# Fitting a minibinder to the helices of an ATP-cone protein

A lone methionine sits among the leucines and isoleucines of our binding site, a mostly helical surface with charged residues at its edges. It belongs to an ATP-cone domain-containing protein from Bacillota.

The target: MGKVLLTKNNIEEYISKSQSKIYVDKNMILTSGAQDIIRNRGISIIYDKSREEKSEDAICSATEMITKQLIKILKEQHSITDEAQVKNICNLILQKINEKK

The starting binder, 76 residues long: SNESSSILEEAAKKIADAIMDIAKEAKKNKSPDNKKIKKILLALAKALLAFVKENGLSPEIEKKVEEAIEEVEEIN

Here is the predicted structure of the unmutated complex.
Amino acid sequence: MGKVLLTKNNIEEYISKSQSKIYVDKNMILTSGAQDIIRNRGISIIYDKSREEKSEDAICSATEMITKQLIKILKEQHSITDEAQVKNICNLILQKINEKK
Amino acid sequence: SNESSSILEEAAKKIADAIMDIAKEAKKNKSPDNKKIKKILLALAKALLAFVKENGLSPEIEKKVEEAIEEVEEIN
């Protein structure tokens, strides 16, 4: 069995002072004492790193791709020729998307 | 394949929310740039609606984009 038991006694070896997330995969077992310490430090516990991180990265990538595709469509329309303002709006959209994390 | 659809829906939702927020700020500021902002945002929101319909995204997302269009149309 390749599982690692994380307890209140050894959890300090697996976290750092600046960490905001700890990734717990299927090979790790967290006791309630270890969970309490992690949460008291303001660290989020992520039980499926590949699933959550992969999905979030994919959403961010898709959001940028869709926004850029829509901007391309707008530039092809004759009624929207102010490229500086289009760029400003695009940047504002991406900024707002990032602020909602 | 459900993951791909969920990804597109969440992306469209984030873009619609961003458009909505920008429109609300523009309405509050009453800037002389609002004519240009409205024109660009309206075109963008309508293009997003077409994207949502072409990709068969949920009625919830379609309604959310339609709400963003309404907010943009209210910019003075």

None of these binders has been made or tested, so every structure and binding effect is a prediction. Each step mutates the best design so far, the parent, which is replaced only when a variant does better.

## Helix 3 and the central contacts

If we make E66K in the binder, do we lose affinity? Prediction: no, affinity is kept. Neither glutamate nor lysine at this helix 3 position makes steady contact with the target, which probably explains why reversing the charge matters so little. The parent stays.

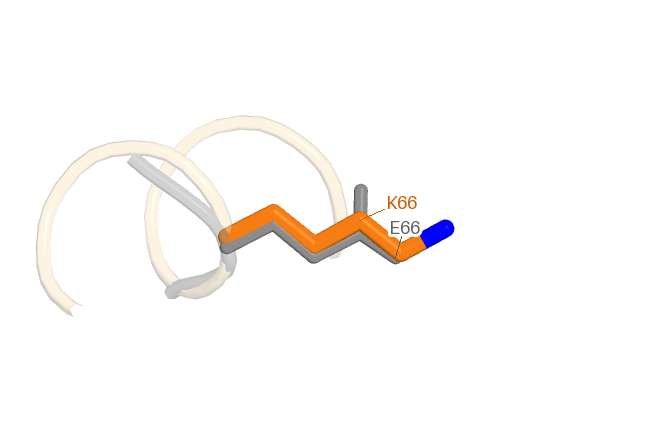
E66K, with the old side chain in gray and the new in orange; target residues, blue in the close-ups, are too distant to appear here. Each close-up shows one of several predicted models, with close polar atoms joined by dashes; the text follows the consensus of the predictions, so the two can differ.

Does F51N improve complementarity with the target? Prediction: no, binding worsens sharply. In helix 2, F51 rests against the target's I66, while the asparagine variant cannot be placed reliably on the target. A small polar amide is presumably a poor substitute for a broad, greasy ring.

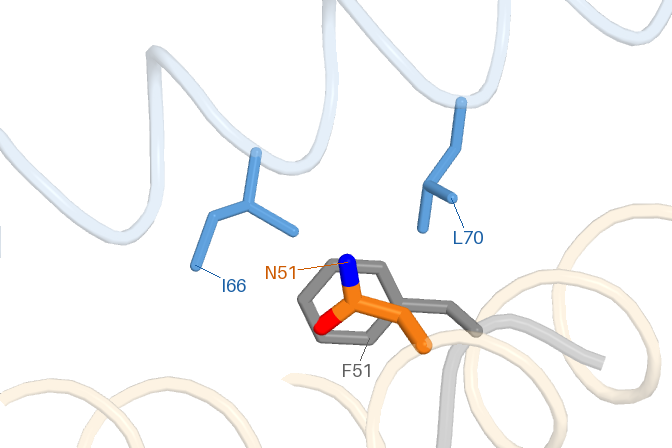
F51N beside target residues I66 and L70.

Is binding worse or better with A11I? Prediction: far worse. A11, in helix 1, lies against the target's A62 and T63. With isoleucine, no trustworthy complex emerges. The helices likely approach too closely here to admit a bulky, branched side chain.

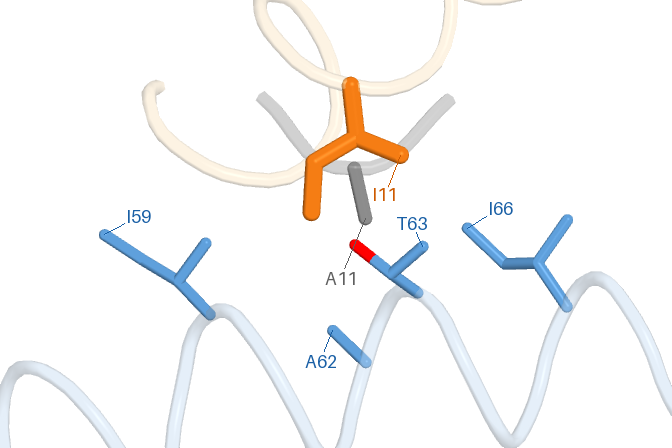
A11I with target residues I59, A62, T63 and I66.

## The N-terminal loop and helix 1

True or false: E3Y with I22V would boost affinity. Prediction: true, affinity goes up. The binder's E3 has no lasting partner, whereas Y3 reaches from the loop to the target's S61, A62 and that lone methionine, M65, a good match for an aromatic ring.

In helix 1, the shorter V22 keeps the target's L92 and I93 but lets go of K96. Binder residues A18, I19 and L41 also gain hydrophobic contacts. We cannot divide the credit, and both mutations enter the parent.

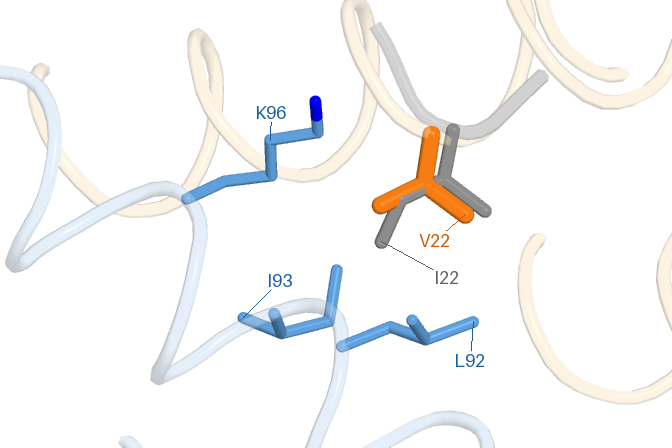
I22V with target residues L92, I93 and K96.

If we now make Y3L, do we lose affinity? Prediction: yes, affinity falls. Leucine leaves the target's S61, A62 and M65 and only grazes R51, while binder K39 loses touch with target I80. Greasiness alone seems insufficient here, and tyrosine's reach or flat face may be what counts. Y3 stays.

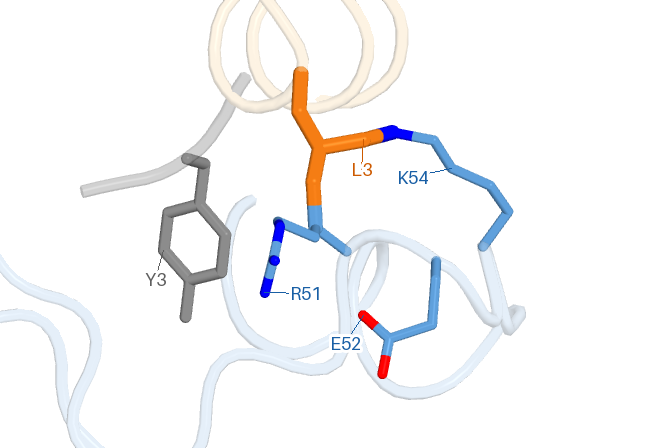
Y3L, with the old binder overlaid on the new pose, near target residues R51, E52 and K54.

Does A11V with E25K improve complementarity? Prediction: no, binding becomes much worse. V11 adds the target's I66 to alanine's contacts, but binder residues Y3, I7 and I15 each lose some packing, which suggests crowding. Further along helix 1, E25's salt bridge to target K96 gives way to lysine beside lysine, a likely repulsion. Either mutation could be responsible, or both.

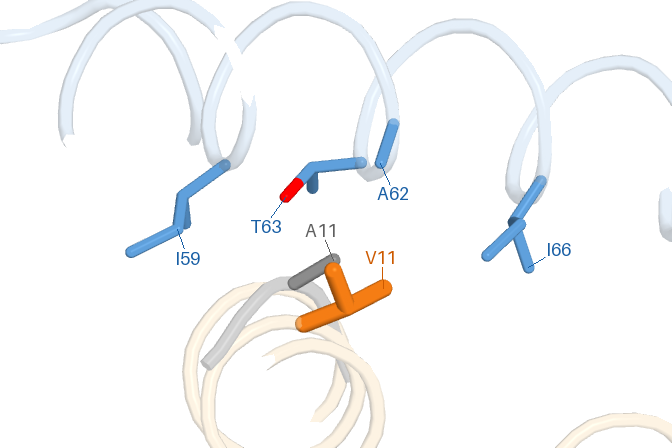
A11V with target residues I59, A62, T63 and I66.

Is binding worse or better with I7V? Prediction: neither, it is essentially unchanged. Valine covers the target's A58 and I59 as isoleucine does, so the extra carbon appears dispensable at this end of helix 1. Binder Y3 gains a hydrogen bond to target S61 without a clear benefit, and we keep I7.

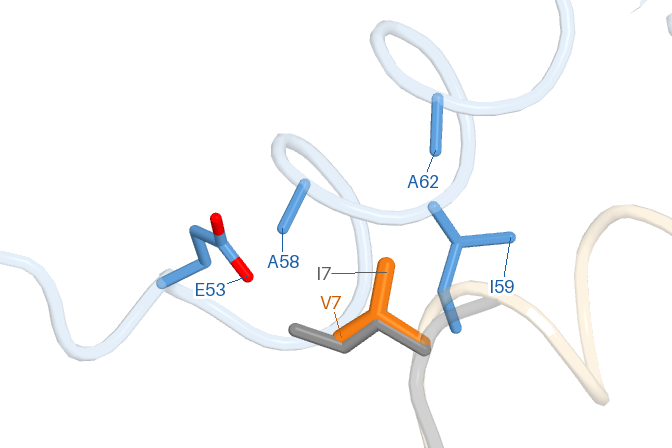
I7V, with the old binder superimposed on the new pose, beside target residues E53, A58, I59 and A62.

## Across helices 1 and 2

True or false: K14R with F51Y would boost affinity. Prediction: true, affinity rises. In helix 1, R14 preserves lysine's contact with target I59 and adds a salt bridge to E56, a job suited to its long reach and broad charged tip. Y51 keeps an aromatic ring against target I66. The bridge is a tempting explanation, but neither mutation is tried alone. Both carry forward.

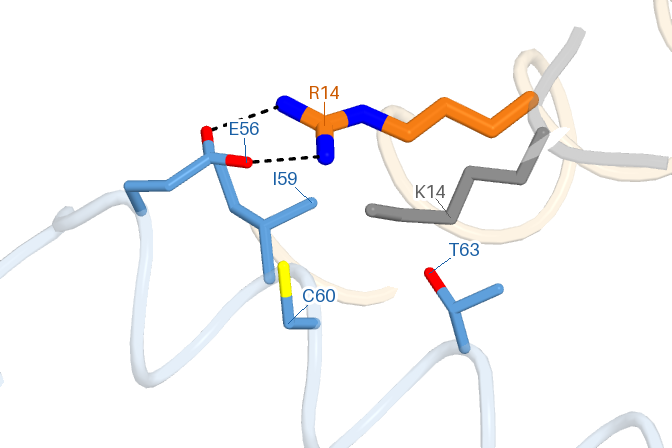
K14R with target residues E56, I59, C60 and T63.

If we make S4Y and E10T, do we lose affinity? Prediction: yes, it drops. Loop position 4 finds no steady partner as serine or tyrosine, and T10 touches target I59 just as E10 does. The visible loss is at the binder's Y3, which comes away from S61, A62 and M65. One or both mutations may unsettle the loop.

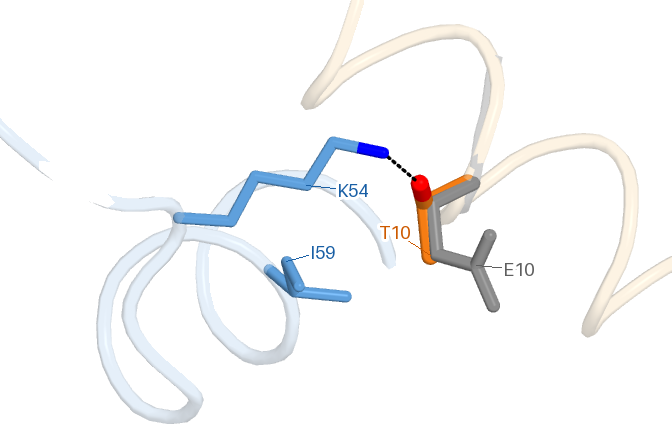
E10T, with the old binder laid over the new pose, near target residues K54 and I59.

Does R14F with A43K improve complementarity? Prediction: no, binding worsens. F14 touches the target's I59 and K100 but cannot form a salt bridge with E56. In helix 2, A43 nestles against the target's L74 and I80, whereas the long, charged lysine merely brushes L74. Binder K36 also loses its salt bridge to D82, and K39 its hydrogen bond to the S79 backbone. Both mutations are plausible culprits.

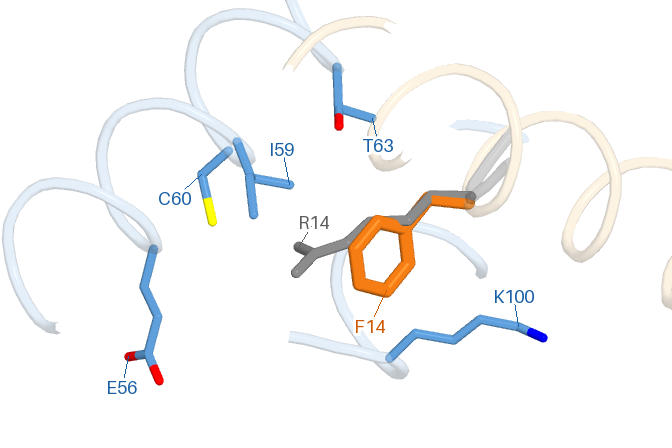
R14F with target residues E56, I59, C60, T63 and K100.

## Facing the target's last helix

Is binding worse or better with I37T? Prediction: better. Threonine is branched like isoleucine and maintains helix 2's contact with target I89, while its hydroxyl adds a hydrogen bond to Q85. That mixed character seems to suit a spot where greasy and polar surfaces meet, even though binder A43 and L44 lose some packing. T37 joins the parent.

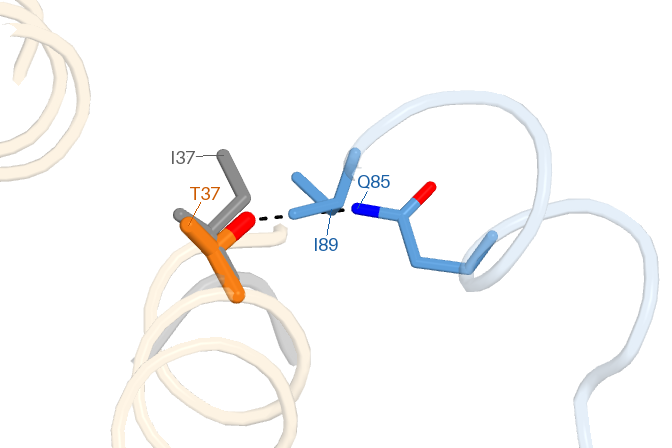
I37T with target residues Q85 and I89.

True or false: A18G would boost affinity. Prediction: true, affinity goes up. In helix 1, A18 presses on the target's I93, K96 and I97, which glycine only skims. Elsewhere, binder R14 gains I97 and A43 regains L74 and I80, while T37 loses its hydrogen bond and K39 leaves S79.

Glycine usually destabilizes helices, and these contacts do not fully explain the gain. Removing the methyl may let the binder settle differently. G18 carries forward.

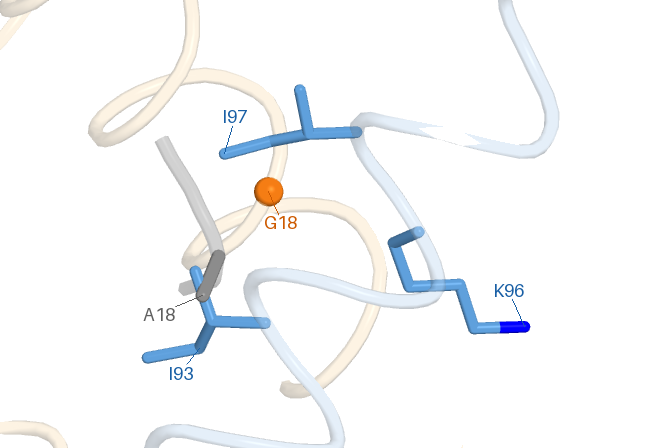
A18G with target residues I93, K96 and I97.

If we make L44Y, do we lose affinity? Prediction: no, it holds about level. L44, in helix 2, meets the target's L74 and C90, and tyrosine also reaches L70 and I93. However, binder A47 loses L70 and Y51 loses Q69, so the larger ring may simply trade contacts with its neighbors. We keep leucine.

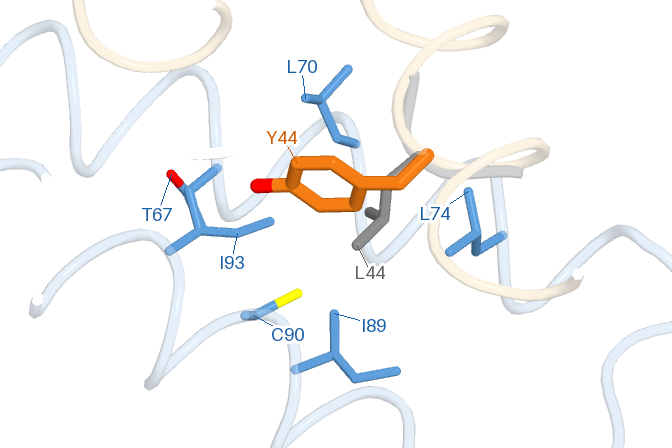
L44Y among target residues T67, L70, L74, I89, C90 and I93.

## Helix 1 and the outlying surface

Does R14I improve complementarity? Prediction: no, binding worsens greatly. Arginine pairs with the target's E56 and lies along I59 and I97, while isoleucine retains only I97. With this mutation made alone, the result suggests that the position needs length and positive charge more than a compact hydrophobe.

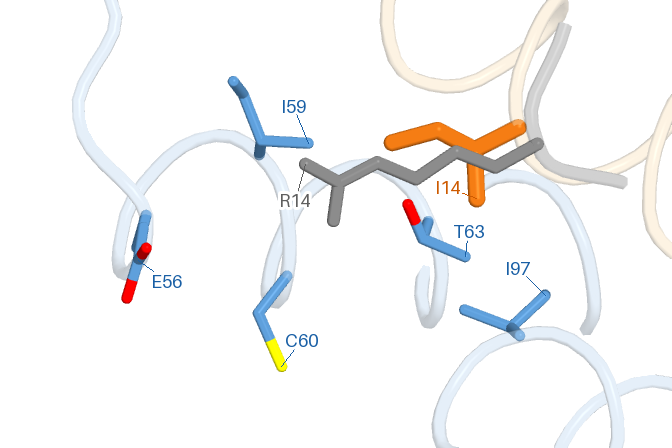
R14I with target residues E56, I59, C60, T63 and I97.

Is binding worse or better with N29R and P59K? Prediction: neither, it is about the same. Binder positions 29, in helix 1, and 59, in helix 3, make no lasting target contact before or after. The added charges apparently have nothing to pair with, and the parent stands.

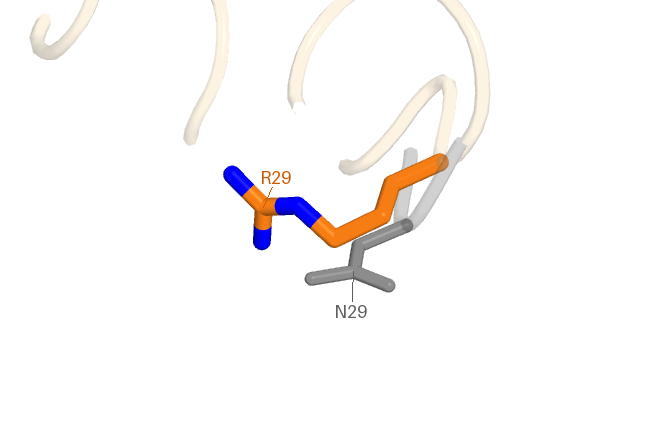
N29R, with no target residue near enough to be drawn.

True or false: A11S would boost affinity. Prediction: false, affinity stays level. Serine preserves the packing on the target's A62 and T63 and adds hydrogen bonds to T63 and the I59 backbone. Binder E10 also gains a salt bridge to K54. Serine is evidently small enough, but the cost of stripping water from its hydroxyl may offset the new bonds. A11 remains.

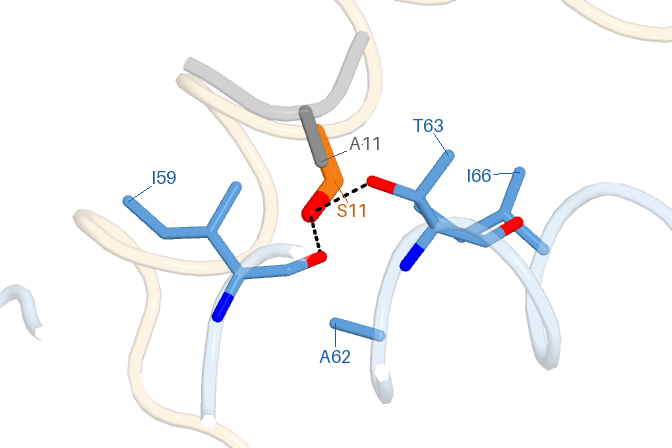
A11S with target residues I59, A62, T63 and I66.

## The whole interface

The best design carries E3Y, K14R, A18G, I22V, I37T and F51Y. It is predicted to bind far better than the start, with a confidently modelled interface.

Its sequence: SNYSSSILEEAAKRIADGIMDVAKEAKKNKSPDNKKTKKILLALAKALLAYVKENGLSPEIEKKVEEAIEEVEEIN

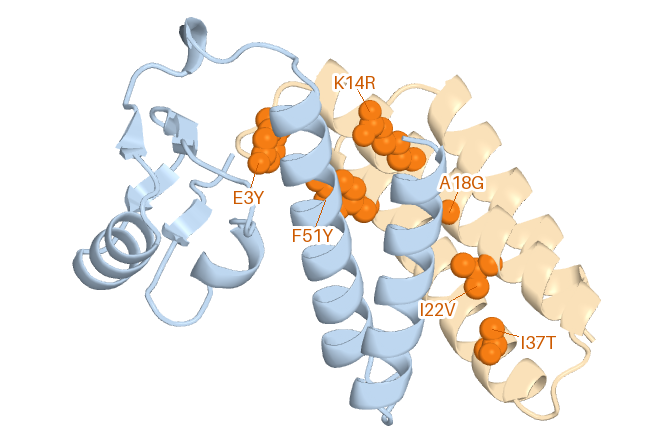
The final complex, with the target in pale blue, the binder in pale orange and side chains that differ from the start as orange spheres.

The predictions favor a hydrophobic face on binder helices 1 and 2, with I15, I19, V22, I40, L41, L44 and L48 covering the target's I66, L70, L74, I89 and I93. They favor aromatic rings at binder position 3, against M65, and position 51, against I66. Close approaches suit small residues: alanine or serine at 11, glycine at 18 and probably alanine at 43. Threonine suits position 37, beside the target's Q85 and I89.

Around the edges, the preferred design matches charges, with binder R14 facing E56, and D21 and E25 facing K100 and K96. The models argue against bulk at 11, a small polar residue at 51, a hydrophobe at 14 and changes that dislodge Y3. Lysine at 25 or 43 is also suspect, though each is tried only alongside another mutation.